Substitutions in a minibinder against a DUF2384 domain-containing protein

The binder covers a mostly helical surface of a DUF2384 domain-containing protein from Erythrobacteraceae, where hydrophobic side chains lie among polar groups and arginines. The 90-residue binder meets it mainly through helices 1 and 3. All structures and effects on binding here come from computation, not experiment.

Target sequence: MKFRRSHTEKLAPDSARRQGNITRLALTLLGRETAIDFLNSENASLGARPLDLAIASEDGCASVEAELGRMTCRQPGAR

Starting binder, the first running best: HISPKKLKLMVIQNLVYARYGFKEEAEEKAKKASKKAAKKIEKYAKEFQKAAKKLQKRLDKENDLDKLFDILVETADVNEKFFDKLEKVQ

In this model, Tyr17His, Glu24Lys and Ala76Leu together appear to leave the binder far better at binding. In helix 1, His17 keeps the tyrosine's packing against the target's Ser15, Ala16 and Ile55 and adds hydrogen bonds to Ser15 and Gln19. In helix 3, Leu76 packs against the target's Thr23 and Arg24, where alanine made little contact. The binder's Lys24 has no lasting partner. Credit cannot be divided here, and all three substitutions enter the running best.

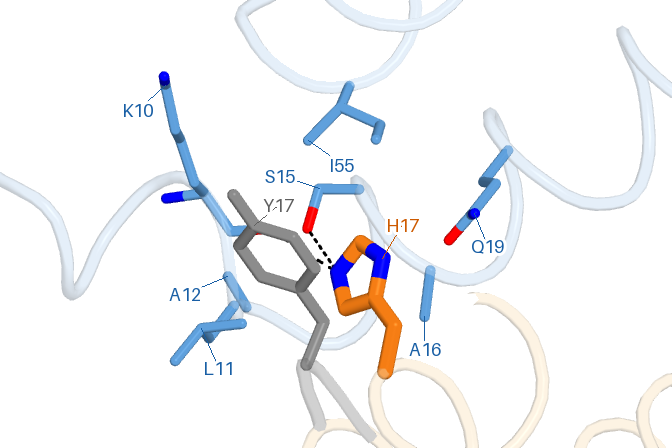
Tyr17His near the target's Ser15, Ala16, Gln19 and Ile55, with the old side chain gray, the new one orange and target residues blue. Here and below, any dashes link polar atoms that lie close in one sampled model; the text counts only contacts that most of the models share.

With His17Asn, the binder is predicted to bind about equally well. Asparagine gives up the packing and the bond to the target's Ser15 but still hydrogen-bonds to Gln19, which may be enough. The running best keeps histidine.

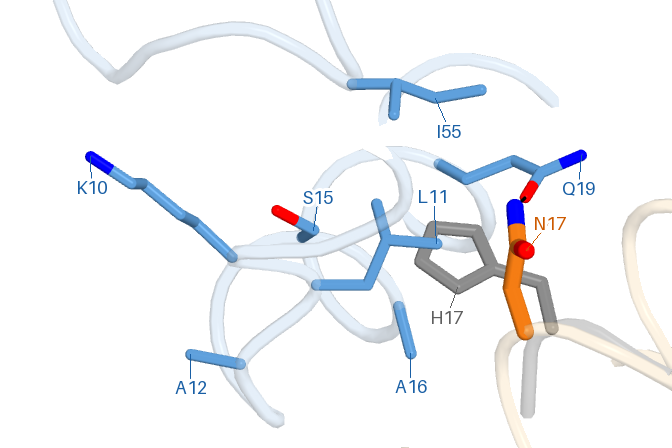
His17Asn near the target's Ser15, Ala16 and Gln19.

Predicted binding after Leu72Thr is greatly reduced. Leucine reaches from helix 3 to the target's Thr23 and Leu27, whereas the shorter, more polar threonine holds neither. Lost hydrophobic packing is the likely cost.

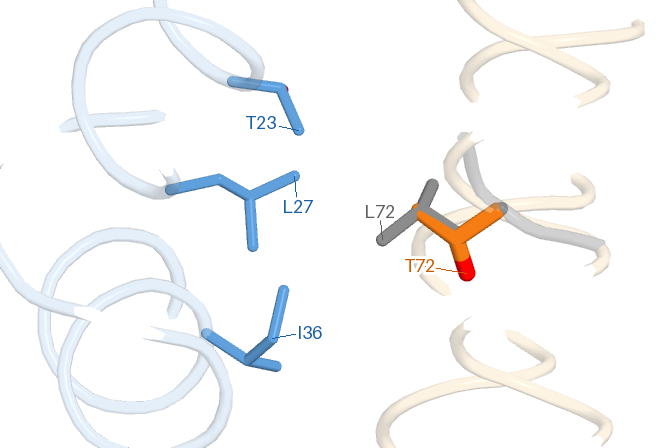
Leu72Thr near the target's Thr23, Leu27 and Ile36.

The next design combines Phe69Tyr, Asp70Ser and Phe83His in helix 3. Predicted affinity worsens sharply. Tyr69 gains a hydrogen bond to the backbone of the target's Arg32 but loses Leu27. Ser70 cannot keep the salt bridge to Arg32, and His83 still touches the target's Arg17 but leaves Ala16. Any of these losses could contribute.

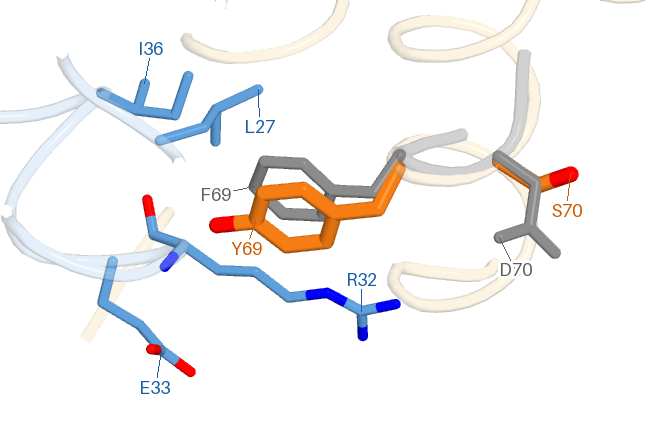
Phe69Tyr and Asp70Ser near the target's Leu27, Arg32 and Ile36.

Asn14Asp, Asp66Glu and Leu72Arg appear to leave the modelled binder far worse at binding. The original residues contact the target's Gln19, Arg32, and Thr23 with Leu27, respectively. The variant cannot be placed reliably, so its contacts are unknown. A charge in leucine's hydrophobic site is one plausible cause.

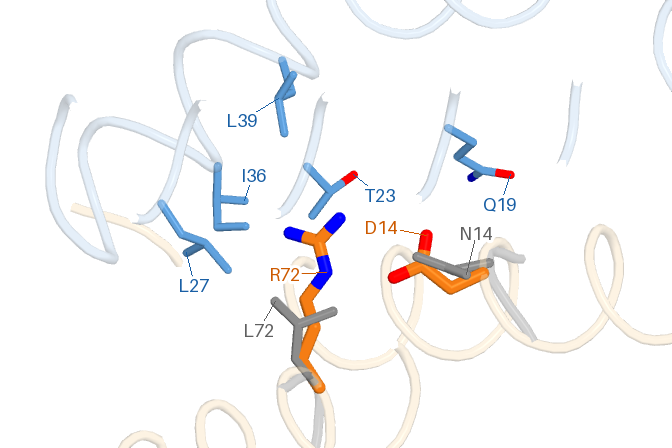
Leu72Arg and Asn14Asp, laid onto the earlier design's pose, near the target's Gln19, Thr23 and Leu27.

If His17Tyr restores the starting residue, the binder is expected to bind worse. Tyrosine packs against the target's Ala16 and Ile55 but bonds to neither Ser15 nor Gln19. Since asparagine is tolerated, this site seems to prefer a compact hydrogen-bonding group to a large ring, and histidine probably supplies part of the first design's gain.

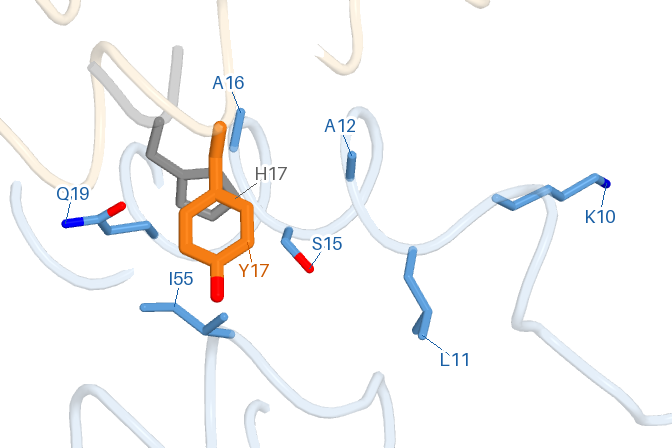
His17Tyr near the target's Ser15, Ala16, Gln19 and Ile55.

Computed binding after Leu72Ile falls steeply. Isoleucine is just as hydrophobic, yet it loses the target's Thr23 and only grazes Leu27. Like threonine, it branches next to the backbone, which suggests that this site needs leucine's shape as well as its nonpolar character.

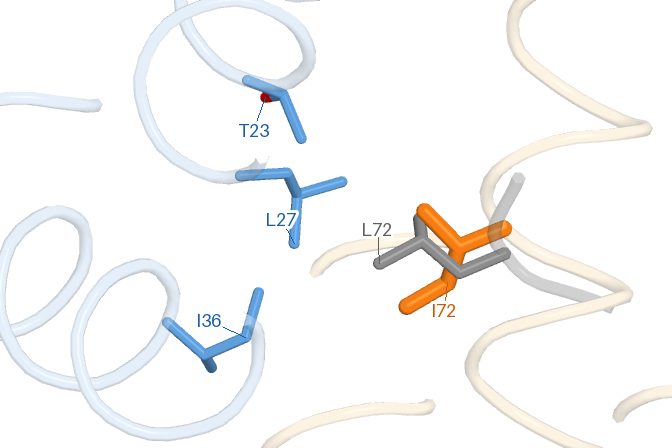
Leu72Ile near the target's Thr23 and Leu27.

Next comes Glu87Asp, near the end of helix 3. Predicted affinity improves. Both acids form a salt bridge with the target's Arg17, but with the shorter one, the binder's Glu25 also pairs with that arginine while Asp84 lets go. The rearrangement may suit Arg17, though the contacts do not clearly explain the gain. Asp87 joins the running best.

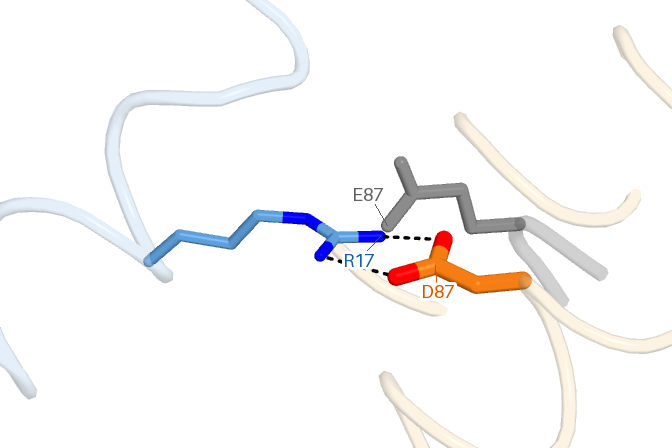
Glu87Asp beside the target's Arg17.

In the model, His17Gln, Ala18Arg and Glu25Arg, all in helix 1, leave the binder worse at binding. Gln17 turns from the target's Ser15 and Gln19 to the backbone of Glu9 and Leu11. Arg18, replacing an alanine with little contact, lies against the target's Ala16 and Arg17. Arg25 loses contact with Pro13, and the salt bridges from positions 25 and 87 to the target's Arg17 disappear. Added positive charge near that arginine may be partly responsible.

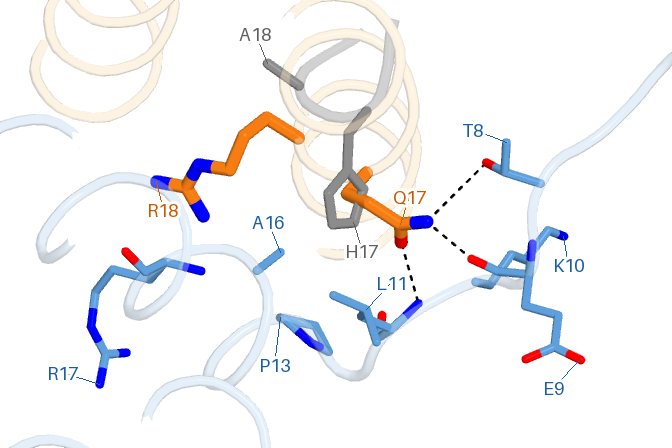
His17Gln and Ala18Arg near the target's Glu9, Leu11, Ala16 and Arg17.

With Met10Phe, Asn14Arg and Thr75Val, the binder is expected to bind about as well as before. In helix 1, Phe10 keeps the target's Ile36 and trades Leu39 for Thr23 and Asn40. Arg14 hydrogen-bonds to the target's Gln19, which asparagine only rested against, while the binder's His17 loses its own bond there. Position 75 stays out of contact. Gains and losses may cancel, and none of these substitutions is kept.

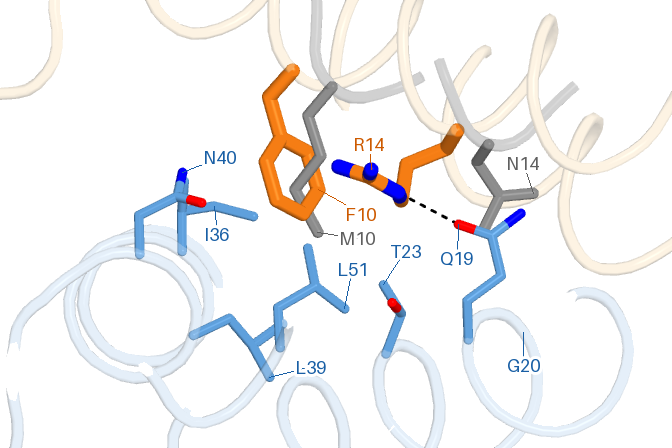
Met10Phe and Asn14Arg near the target's Gln19, Thr23, Ile36, Leu39 and Asn40.

Predicted binding after Phe69Ala is much reduced. The ring spans the target's Leu27, Arg32, Glu33 and Ile36, while alanine reaches only Arg32. Farther off, the binder's His17 loses the target's Ser15 and Ala16, so the ring probably both covers hydrophobic surface and helps seat the binder.

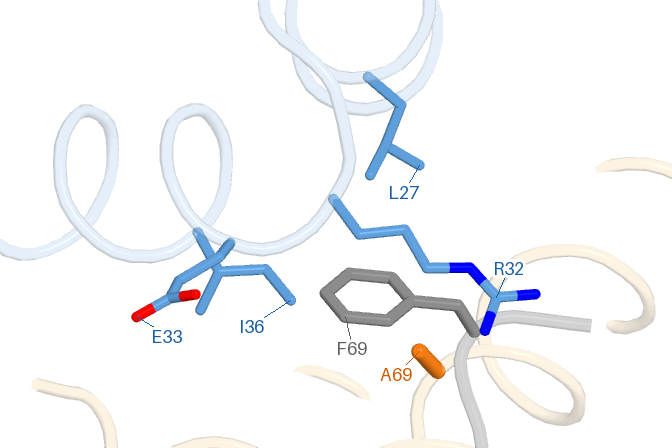
Phe69Ala near the target's Leu27, Arg32, Glu33 and Ile36.

Another design carries Lys6Glu, Glu28Arg and Asp77Ile. Computed affinity worsens. Positions 6 and 28 in helix 1 have no stable partner before or after. Ile77 in helix 3 loses aspartate's salt bridge to the target's Arg24, and the binder's Glu25 parts from the target's Arg17. Lost charge pairing is a reasonable explanation, though no substitution is isolated.

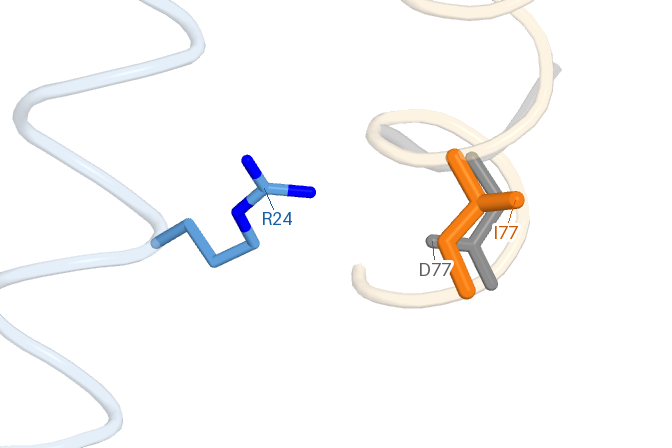
Asp77Ile beside the target's Arg24.

Glu25Asp, Phe69Leu and Asp70Pro appear, in this model, to leave the binder far worse at binding. No trustworthy arrangement of the complex emerges. The design shortens an acid paired with the target's Arg17, removes the ring over Leu27 and Ile36, and replaces a partner of Arg32 with proline, which tends to disrupt helices. Their separate effects are unknown.

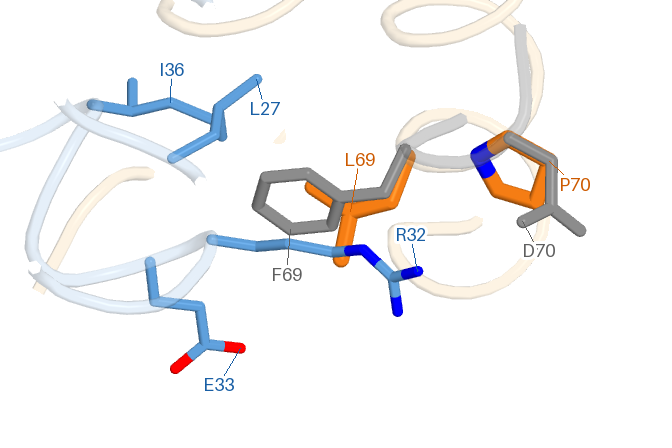
Phe69Leu and Asp70Pro near the target's Leu27, Arg32 and Ile36.

If Asp84Asn is made, the binder is predicted to bind about equally well. In the running best, this helix 3 aspartate no longer pairs with the target's Arg17, and asparagine finds no partner either. The charge seems dispensable, but the running best stays as it is.

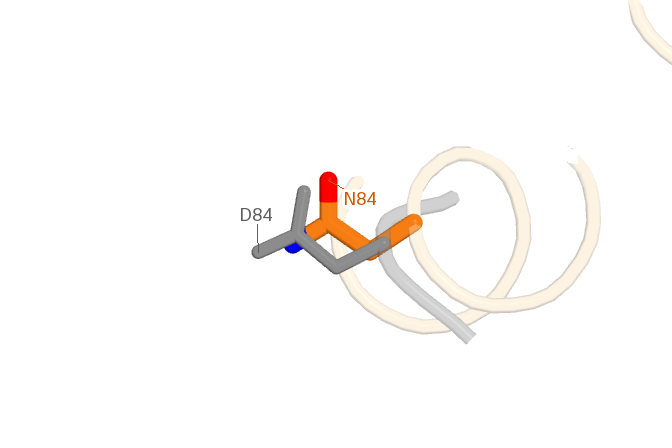
Asp84Asn, with no target residue close enough to be drawn.

Modelled binding after Ile12Leu, Tyr20Asp and Gly21Ala is essentially unchanged. In helix 1, position 12 stays clear of the target, Asp20 loses tyrosine's packing against the target's loop residue Leu11, and Ala21, like glycine, only brushes Ala16. The loop contact therefore looks minor. These substitutions are not carried forward.

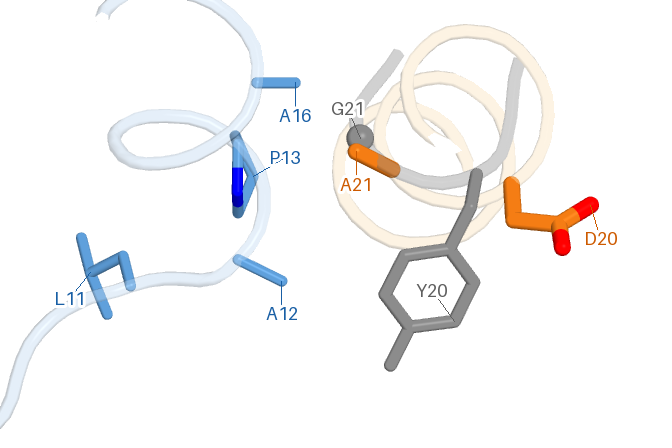
Tyr20Asp and Gly21Ala near the target's Leu11, Pro13 and Ala16.

The next design makes Gln13Asn in helix 1. Predicted affinity is maintained. The shorter amide loses its hydrogen bond to the target's Gln19, perhaps cheaply because the binder's Asn14 and His17 also contact that residue. Gln13 remains in the running best.

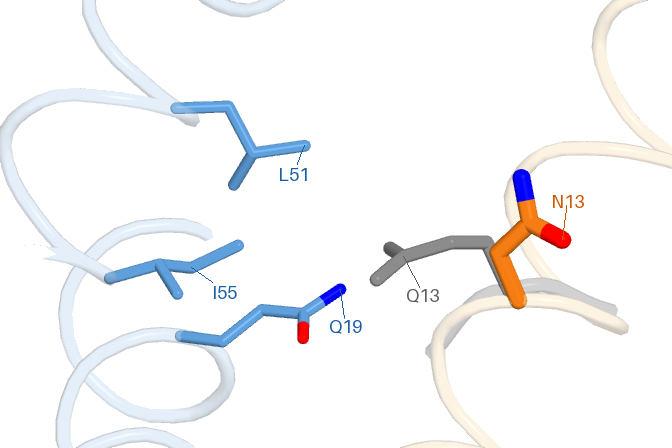
Gln13Asn near the target's Gln19, Leu51 and Ile55.

In this model, Phe83Tyr appears to leave the binder no better or worse at binding. Either ring lies against the target's Arg17, and the added hydroxyl makes no new bond. Phe83 is retained.

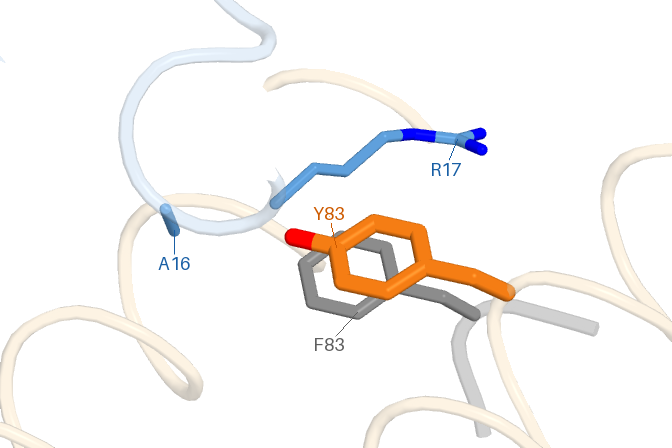
Phe83Tyr near the target's Ala16 and Arg17.

The best design overall carries Tyr17His, Glu24Lys, Ala76Leu and Glu87Asp. It is predicted to bind far better than the starting binder, with a confidently modelled interface.

Final binder: HISPKKLKLMVIQNLVHARYGFKKEAEEKAKKASKKAAKKIEKYAKEFQKAAKKLQKRLDKENDLDKLFDILVETLDVNEKFFDKLDKVQ

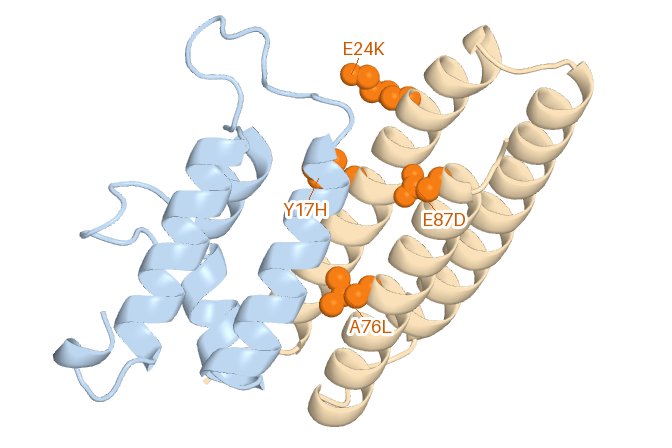
The final complex, with the target pale blue, the binder pale orange and side chains that differ from the start as orange spheres.

The predictions favor a closely fitted hydrophobic core on binder helix 3: Phe69 over the target's Leu27 and Ile36, and Leu72 against Thr23 and Leu27. Leu76 extends this packing, although its contribution is never isolated. At binder position 17, they favor histidine or asparagine, able to hydrogen-bond to the target's Gln19, over tyrosine.

Around this core, the favored design meets the target's arginines with acids: Asp66 and Asp70 at Arg32, Asp77 and Glu80 at Arg24, and Glu25 and Asp87 at Arg17. Aspartate is preferred to glutamate at 87, while evidence for the other acids comes only from combined substitutions or contacts. Binder positions 13, 83 and 84 tolerate conservative changes. The predictions argue most clearly against shrinking Phe69 or putting threonine or isoleucine at 72, and more tentatively against removing paired acids, adding positive charge near the target's Arg17 or placing proline in helix 3.